Interviewer: The target is a NIPSNAP domain-containing protein from Bacteroidota, possibly just one domain of it: MAFHNKETSIESPIHQLRIYQVPKENRMVFHERFRDHAHRIMKKYGFNIVSIWESNFNNKVEFVYLLEWKDKKTMENAWKNFMADQEWKDIKKESSKIHGTFVENIEDRTLMLTDYSPQKKLLKE

The starting nanobody, numbered sequentially along the chain, is: QVQLVESGGGLVQAGGSLRLSCAASGFTFPIESMYWYRQAPGKEREWVAAIWVDDGDTRYADSVKGRFTISRDNAKNTVYLQMNSLKPEDTAVYYCNVLAQISSYTFRSYWGQGTQVTVSA

Co-folded model of the target and the binder:
């Protein structure tokens, strides 16, 4: 049996791993848009970003970030509200009009910490 | 199965016109936007024109503005690129690109195989 902690096992947070394949020609403007706009607007809707990385994998630029959520309902509601945000919608459209497509593909994975993970929660309340 | 098929490329003299077509089929997810790109020998791929499905808004790279027109037939999921006043500098392989929303918070870009446009002096 993979035991969760007896005291809090059913309320353990979930994590969401996002891996974007970004066109090389838009690497810089993608980071600018995320840093200057997406990050701020995500916080408005309760997004909890653990870390943000870049990698070069198979000659492709990848933008990677990890989110922590209380539960799946909280995650889904936050995404719904973020994607409906008019400022974010306008920013995405205006930047794409200048630079073309920003995203070739997005991988999205829901992760659960194991009970042997060194960390039991990645972000403090 | 998703397919993007470009057609309409060819050889044309400077000052001439061509019309490219890109037929999109097999999409079970909403298309957000459609693009034309081109890649000349020895150069990086560059976007040329874009059209958004929701409002039909269009944008063009400065190098083609006033000469190229992107349009879409909603009923057929086909995007066109009307290229007028062609210059030798327009010689490239032209690619169709479609951005689809595959879930409420994920997207995927799809590419055609390209069609060659050659503009002779």
């Amino acid at each position: 049996m993979a035991f969760h902690n007896k005291e809090t096992s059913i309320e353990s947070p979930i994590h969401q791993l996002r891996i974007y394949q970004v066109p090389k020609e838009n690497r810089m403007v993608f980071h600018e848009r995320f840093r200057d706009h997406a990050h701020r607007i995500m916080k408005k809707y309760g997004f909890n970003i653990v870390s943000i990385w870049e990698s070069n994998f198979n000659n492709k630029v990848e933008f990677v970030y990890l989110l922590e959520w209380k539960d799946k309902k909280t995650m889904e509601n936050a995404w719904k509200n973020f994607m409906a945000d008019q400022e974010w919608k306008d920013i995405k459209k205006e930047s794409s009009k200048i630079h073309g497509t920003f995203v070739e593909n997005i991988e999205d994975r829901t992760l659960m910490l194991t009970d042997y993970s060194p960390q039991k929660k990645l972000l403090k309340e | 199965q998703v397919q993007l098929v470009e057609s309409g490329g060819g050889l044309v003299q400077a000052g001439g016109s061509l019309r490219l077509s890109c037929a999109a089929s097999g999409f079970t997810f909403p298309i957000e936007s459609m693009y034309w790109y081109r890649q000349a020998p020895g150069k990086e791929r560059e976007w040329v024109a874009a059209i958004w499905v929701d409002d039909g808004d269009t944008r063009y790279a400065d190098s083609v503005k006033g000469r190229f027109t992107i349009s879409r037939d909603n009923a057929k999921n086909t995007v066109y690129l009307q290229m007028n006043s062609l210059k030798p500098e327009d010689t490239a392989v032209y690619y169709c690109n479609v951005l689809a929303q595959i879930s409420s918070y994920t997207f995927r870009s799809y590419w055609g195989q390209g069609t060659q446009v050659t503009v002779s002096a």

How does it sit?

Designer: All structures and effects here come from computation, not from experiment. CDR3 runs along a target strand, with binder Phe107 and Ser109 making backbone hydrogen bonds to target Ile106 and Glu104, while binder Tyr105 lies against target Trp79 and Asp108. Binder Tyr35, Tyr37 and Trp47 cover the target loop at Gly100 and Thr101. CDR2 faces a helix, where binder Asp54, Asp55 and Asp57 form salt bridges with target Lys93 and Lys97. This design is our first reference, the running best against which each candidate is judged.

Interviewer: What does Ser109Pro do in CDR3?

Designer: Predicted binding is weaker. Proline touches target Asn105 but loses serine's backbone hydrogen bond to target Glu104, and the bond between binder Phe107 and target Ile106 goes too. With no amide hydrogen and a constrained backbone, proline probably disrupts the strand pairing.

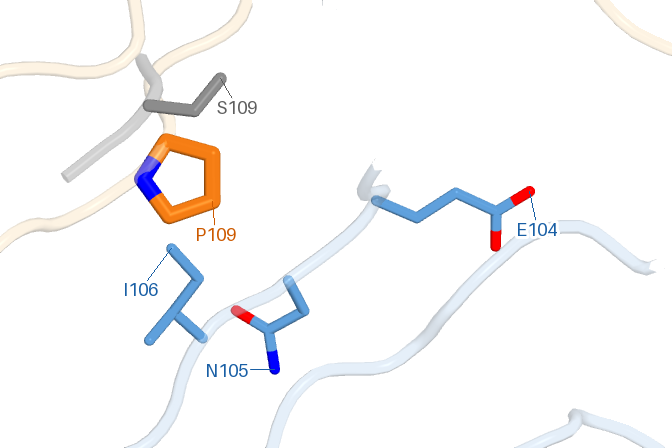
Ser109Pro near target Glu104, Asn105 and Ile106, with the old binder overlaid on the new pose; in close-ups the old side chain is gray, the new one orange and target residues blue. Dashes in these pictures mark polar contacts in a single prediction; the text counts only contacts that most of the models share.

Interviewer: And Tyr35Trp/Thr106Leu, in CDR1 and CDR3?

Designer: The pair is computed to be unfavorable. Tryptophan still covers target Gly100 and Thr101, but leucine keeps only the contact with target Asp108, giving up Ile106. Binder Tyr37 and Phe107 lose their hydrogen bonds to the target backbone. Either larger side chain could be displacing its neighbors.

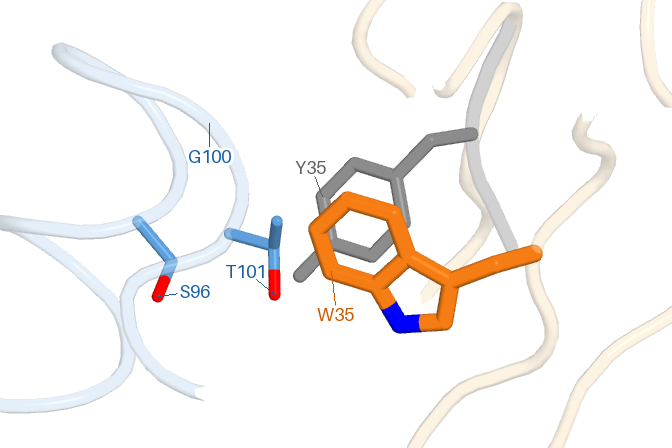
Tyr35Trp with target Ser96, Gly100 and Thr101.

Interviewer: What about Met34Glu in CDR1?

Designer: Predicted affinity is essentially unchanged, so the reference stays. Neither side chain touches the target consistently. Binder Trp52 and Asp57 lose contact with target Lys97, at no evident net cost.

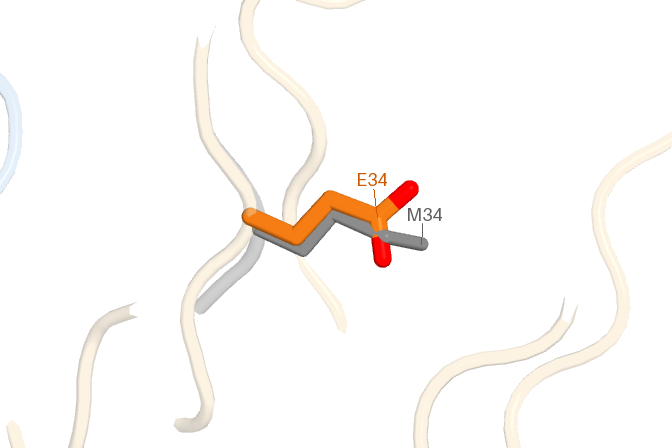
Met34Glu, with no target residue near enough to draw.

Interviewer: How does Tyr35Gln/Arg59Lys fare, in CDR1 and CDR2?

Designer: Predicted affinity falls sharply. Previously Tyr35 covered the target loop and Arg59 lay against the similarly charged target Lys97. The candidate has no reliable docked arrangement, so I can't describe new contacts or divide the blame.

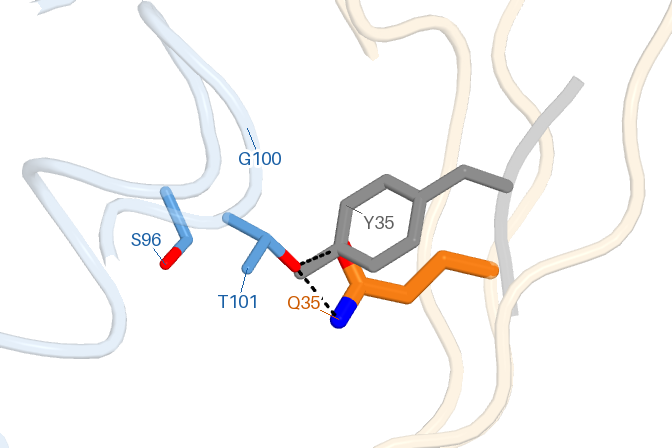
Tyr35Gln with target Ser96, Gly100 and Thr101.

Interviewer: And Tyr105Arg/Ser109Tyr, both in CDR3?

Designer: Together they are predicted to be very harmful. They replace the ring lying on target Trp79 and the small residue paired with target Glu104. The resulting pose is too uncertain to show which change matters.

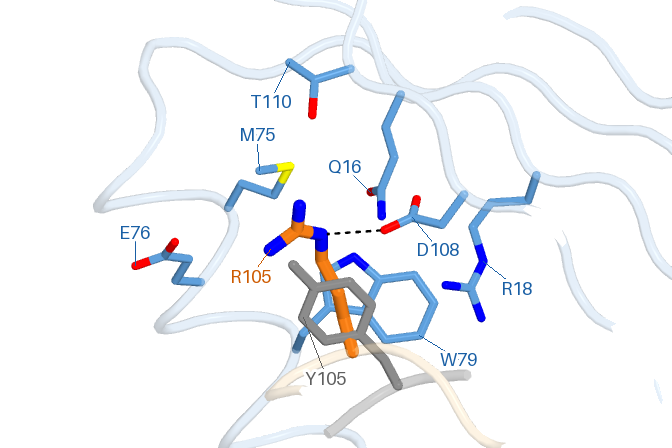
Tyr105Arg with target residues including Arg18, Trp79 and Asp108.

Interviewer: What happens with Ser104Gly/Phe107Tyr in the same loop?

Designer: It is predicted to be harmless, with no clear gain, and isn't kept. Binder position 104 only grazes target Met83 either way. Tyrosine preserves the ring's contact and the backbone bond with target Ile106, while reaching target Met83 and hydrogen bonding to Lys92. Those additions bring no evident advantage.

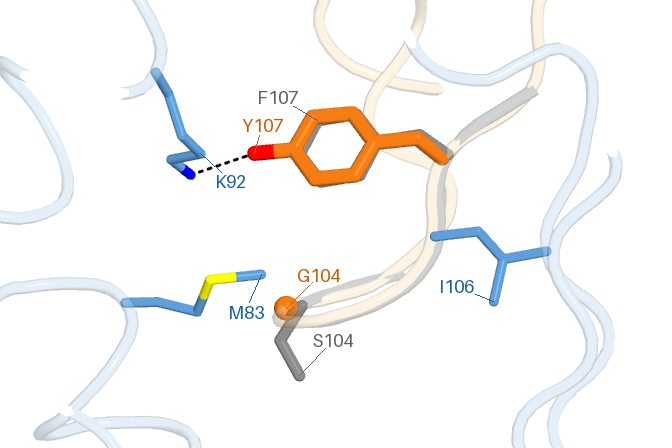
Ser104Gly/Phe107Tyr with target Met83, Lys92 and Ile106.

Interviewer: What about Arg59Trp/Ser109Ala, in CDR2 and CDR3?

Designer: Predicted affinity rises, and this becomes the reference. Tryptophan rests against target Lys97 as arginine did, but without bringing a positive charge beside it, although binder Trp52 loses that contact. Alanine keeps serine's backbone bond and packing with target Glu104. Relief of repulsion is a plausible explanation, but the mutations arrive together, so neither can take the credit.

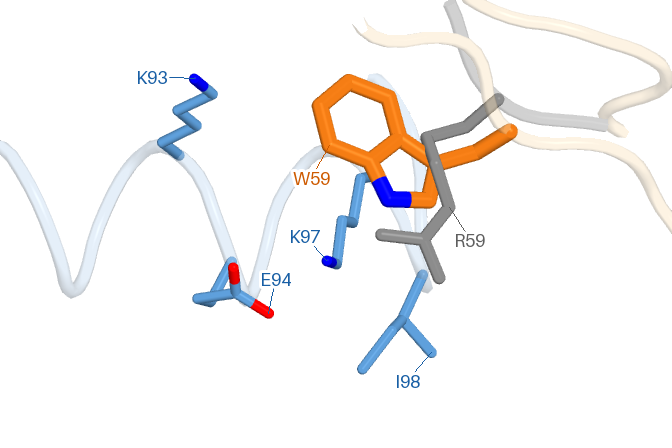
Arg59Trp with target Lys93, Glu94, Lys97 and Ile98.

Interviewer: On that reference, what does Tyr35Gln do alone?

Designer: Predicted binding is much weaker. Glutamine hydrogen bonds to target Thr101 but abandons Gly100. Binder Leu99 also comes away from target Val103, and binder Trp111 loses its bond to target Glu104. Glycine leaves backbone exposed for a flat ring to lie on, and a flexible polar chain seems a poor substitute. This mutation could be enough to explain the earlier Tyr35Gln/Arg59Lys result.

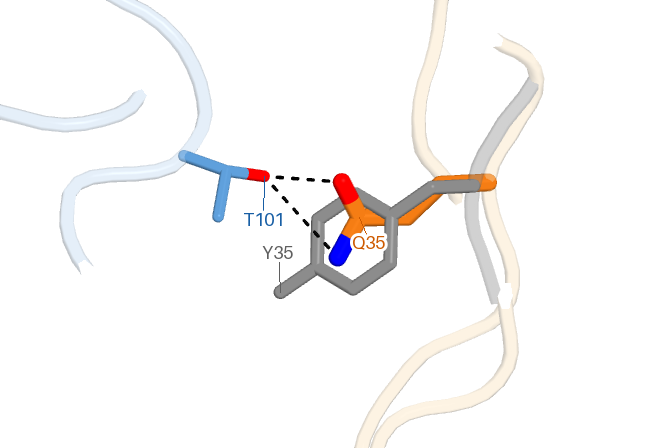
Tyr35Gln near target Thr101, with the old binder overlaid on the new pose.

Interviewer: And Met34Glu in this background?

Designer: Here it is computed to be favorable, and it joins the reference. Position 34 still has no persistent target contact. However, binder Glu32 gains a salt bridge with target Lys92 and binder Tyr35 bonds to the backbone of target Ser96, while binder Leu99 leaves target Val103. The effect looks indirect, perhaps through the positioning of CDR1. The contacts don't establish why the background matters.

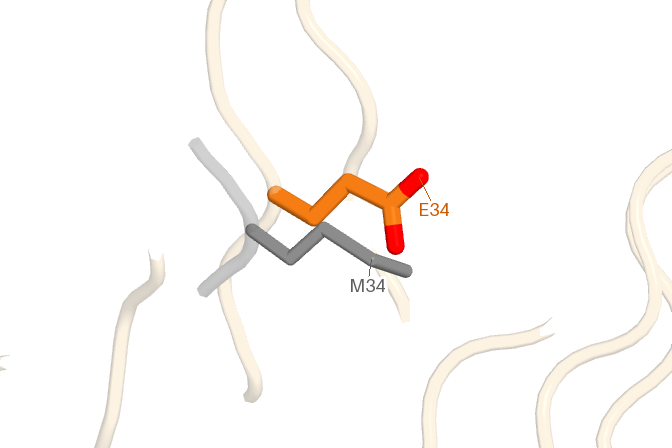
Met34Glu, with no target residue within drawing range.

Interviewer: What does Tyr105Arg do by itself?

Designer: Predicted affinity is higher, so it is carried forward. Arginine keeps the backbone hydrogen bond to target Arg18 and the packing on Trp79, and turns the contact with target Asp108 into a salt bridge. That apparently outweighs having a like charge near Arg18. It also casts suspicion on Ser109Tyr in the earlier pair, though the background differs.

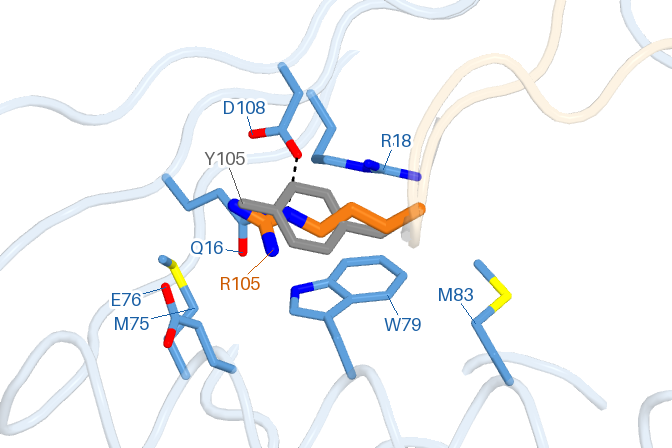
Tyr105Arg with target residues including Arg18, Trp79, Met83 and Asp108.

Interviewer: Then Trp59Lys/Arg105Val?

Designer: That combination is computed to be strongly unfavorable. Valine retains the contacts with target Arg18 and Trp79 but cannot form the salt bridge to Asp108. Lysine still touches target Lys97, restoring a positive charge in that area. The links from binder Glu32 and Tyr35 to the target helix also disappear. Either mutation could contribute.

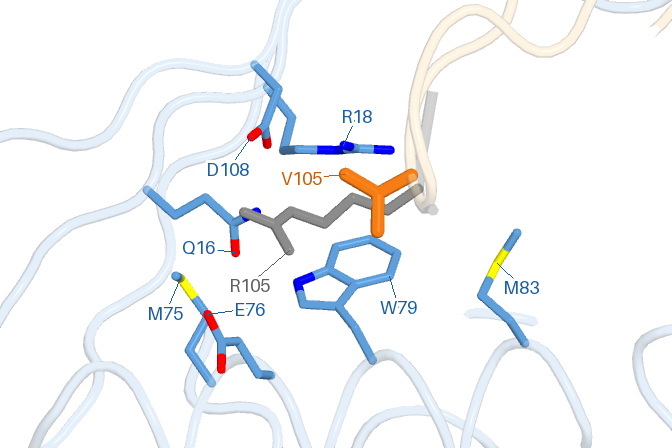
Arg105Val with target residues including Arg18, Trp79 and Asp108.

Interviewer: How about Asn97Lys/Phe107Met in the binder's CDR3?

Designer: Predicted affinity falls. The new lysine keeps asparagine's hydrogen bond to target Thr101 and forms a salt bridge with target Glu104, but binder Arg45 loses its bridges to target Glu25 and Glu104. Methionine holds on to target Ile106 yet misses Met83, which phenylalanine reaches in the reference. Competition for the glutamate, loss of the ring, or both may be responsible.

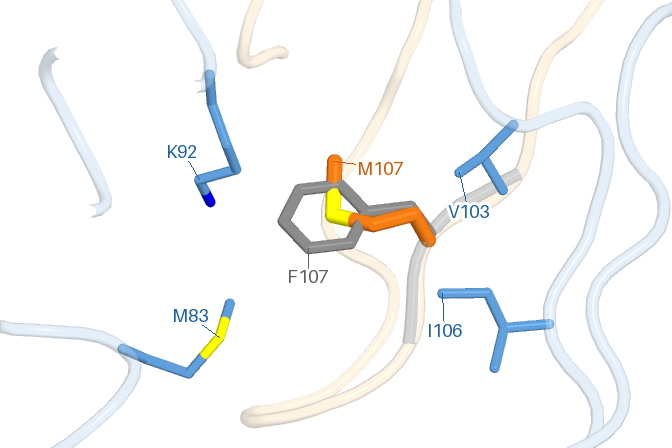
Phe107Met with target Met83, Lys92, Val103 and Ile106.

Interviewer: What does Asp57Glu do in CDR2?

Designer: It is predicted to be harmless but no improvement, so aspartate stays. Glutamate makes the same salt bridges with target Lys93 and Lys97. These flexible lysines can presumably accommodate either length of acid.

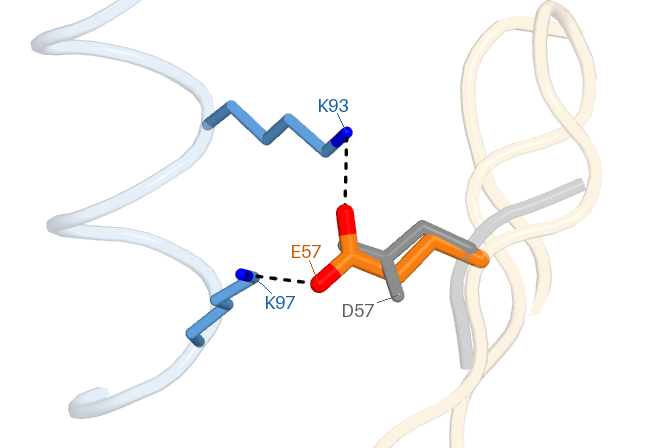
Asp57Glu with target Lys93 and Lys97.

Interviewer: And Thr106Ser in CDR3?

Designer: Predicted binding is about the same, and threonine stays. Serine still lies against target Ile106 and adds a hydrogen bond to target Arg18. Threonine's methyl group appears dispensable.

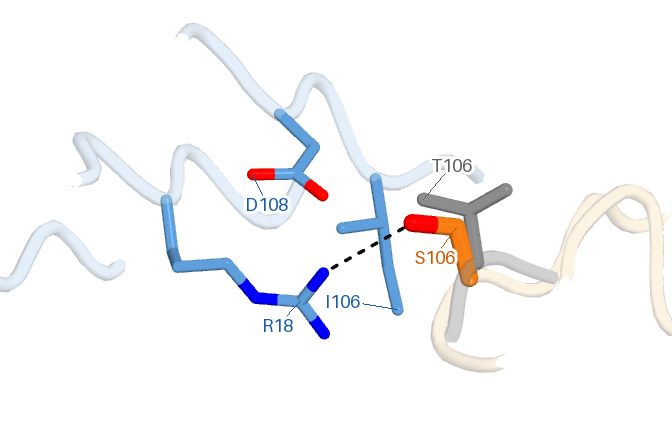
Thr106Ser with target Arg18, Ile106 and Asp108.

Interviewer: What about Tyr35Asn?

Designer: Predicted affinity is far lower. Asparagine only brushes target Thr101, losing tyrosine's cover of Gly100 and its bond to the Ser96 backbone. Binder Glu32, Trp47 and Asp57 also lose contacts along the target helix. As with glutamine, removing the ring seems to unsettle the surrounding interface.

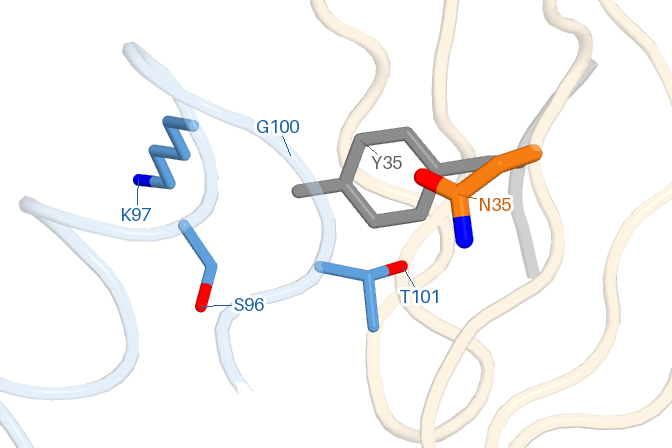
Tyr35Asn with target Ser96, Lys97, Gly100 and Thr101.

Interviewer: And Thr106Trp?

Designer: This is predicted to be very harmful. Where threonine sat against target Ile106, tryptophan makes only glancing contact with Arg18, Ile106 and Asp108. Binder Tyr35, Tyr37 and Asn97 lose hydrogen bonds to target Ser96 or Thr101. I infer that the site suits a small residue, which fits the serine and leucine candidates too.

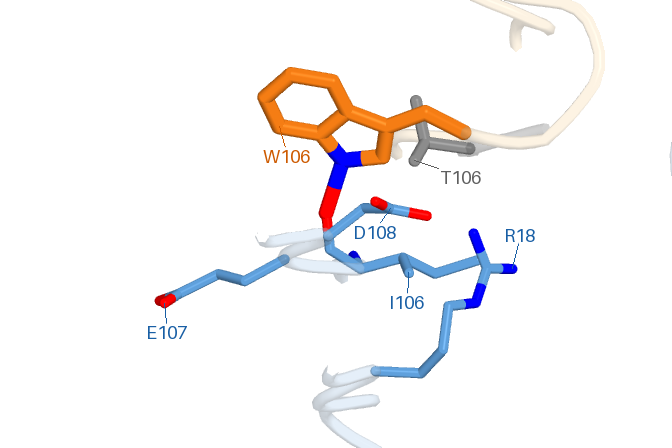
Thr106Trp with target Arg18, Ile106, Glu107 and Asp108.

Interviewer: How does Asp57Trp compare?

Designer: Predicted binding is much weaker. Tryptophan hardly reaches target Lys93 and forfeits the salt bridges to Lys93 and Lys97. Binder Asp54 picks up a bridge to Lys93, but that doesn't compensate. Since glutamate is tolerated, negative charge is probably what this position needs.

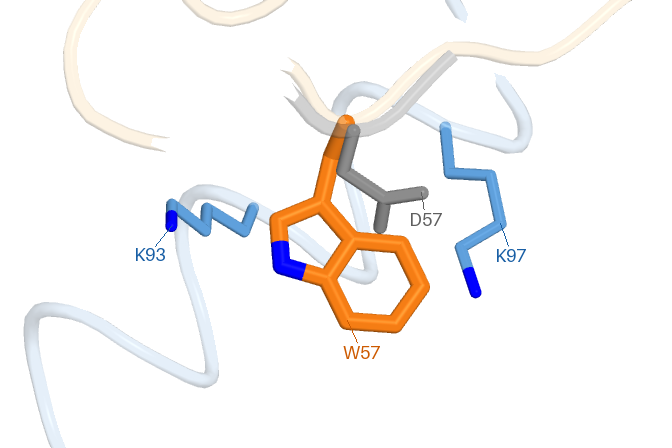
Asp57Trp with target Lys93 and Lys97.

Interviewer: What happens with Phe107Ile?

Designer: Predicted affinity falls steeply. The backbone bond to target Ile106 survives, but the side chain no longer packs against Met83 or Ile106, and binder Trp47 loses its bond to target Ile98. Being hydrophobic is apparently not enough. Given the tyrosine and methionine candidates, an aromatic ring's reach and breadth seem to matter.

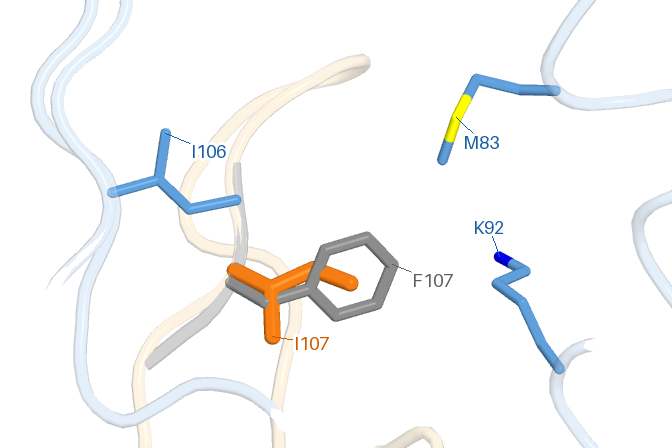
Phe107Ile with target Met83, Lys92 and Ile106.

Interviewer: Which design comes out best overall?

Designer: The one carrying Met34Glu/Arg59Trp/Tyr105Arg/Ser109Ala. Its predicted binding is much stronger than the starting design's, and its interface is modelled with confidence. Its sequence is: QVQLVESGGGLVQAGGSLRLSCAASGFTFPIESEYWYRQAPGKEREWVAAIWVDDGDTWYADSVKGRFTISRDNAKNTVYLQMNSLKPEDTAVYYCNVLAQISSRTFRAYWGQGTQVTVSA

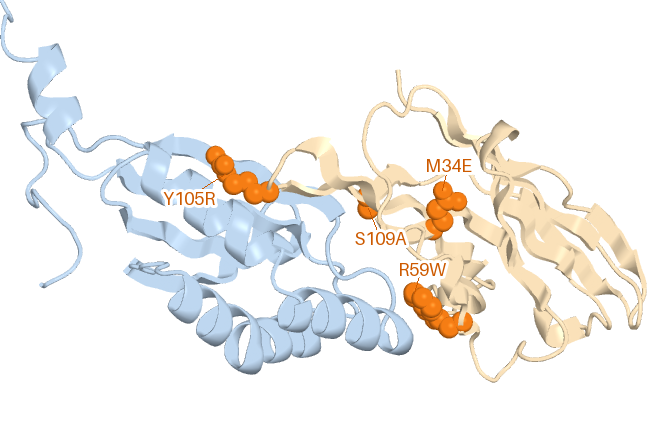
The whole final complex, with the target pale blue, the binder pale orange and side chains that differ from the start as orange spheres.

Interviewer: So what does this target want from a binder?

Designer: The predictions favor a CDR3 paired backbone to backbone with target Glu104 and Ile106. Along it, they favor arginine at binder 105 for target Trp79 and Asp108, small residues at 106 and 109, and an aromatic ring at 107 for target Met83 and Ile106.

Over target Gly100 they favor Tyr35, flanked by binder Tyr37 and Trp47. The target's lysine-rich helix suits acids, with binder Glu32 meeting Lys92, Asp55 meeting Lys93, and aspartate or glutamate at 57 bridging Lys93 and Lys97. Trp59 beside that helix is favored, though only seen to help alongside Ala109, and Glu34 seems to help indirectly, depending on background.

They argue against proline at binder 109, bulk at 106, a small amide at 35, and loss of the acid at 57 or the ring at 107. Extra hydrogen bonds or salt bridges offer little predicted benefit when they come at the expense of those contacts.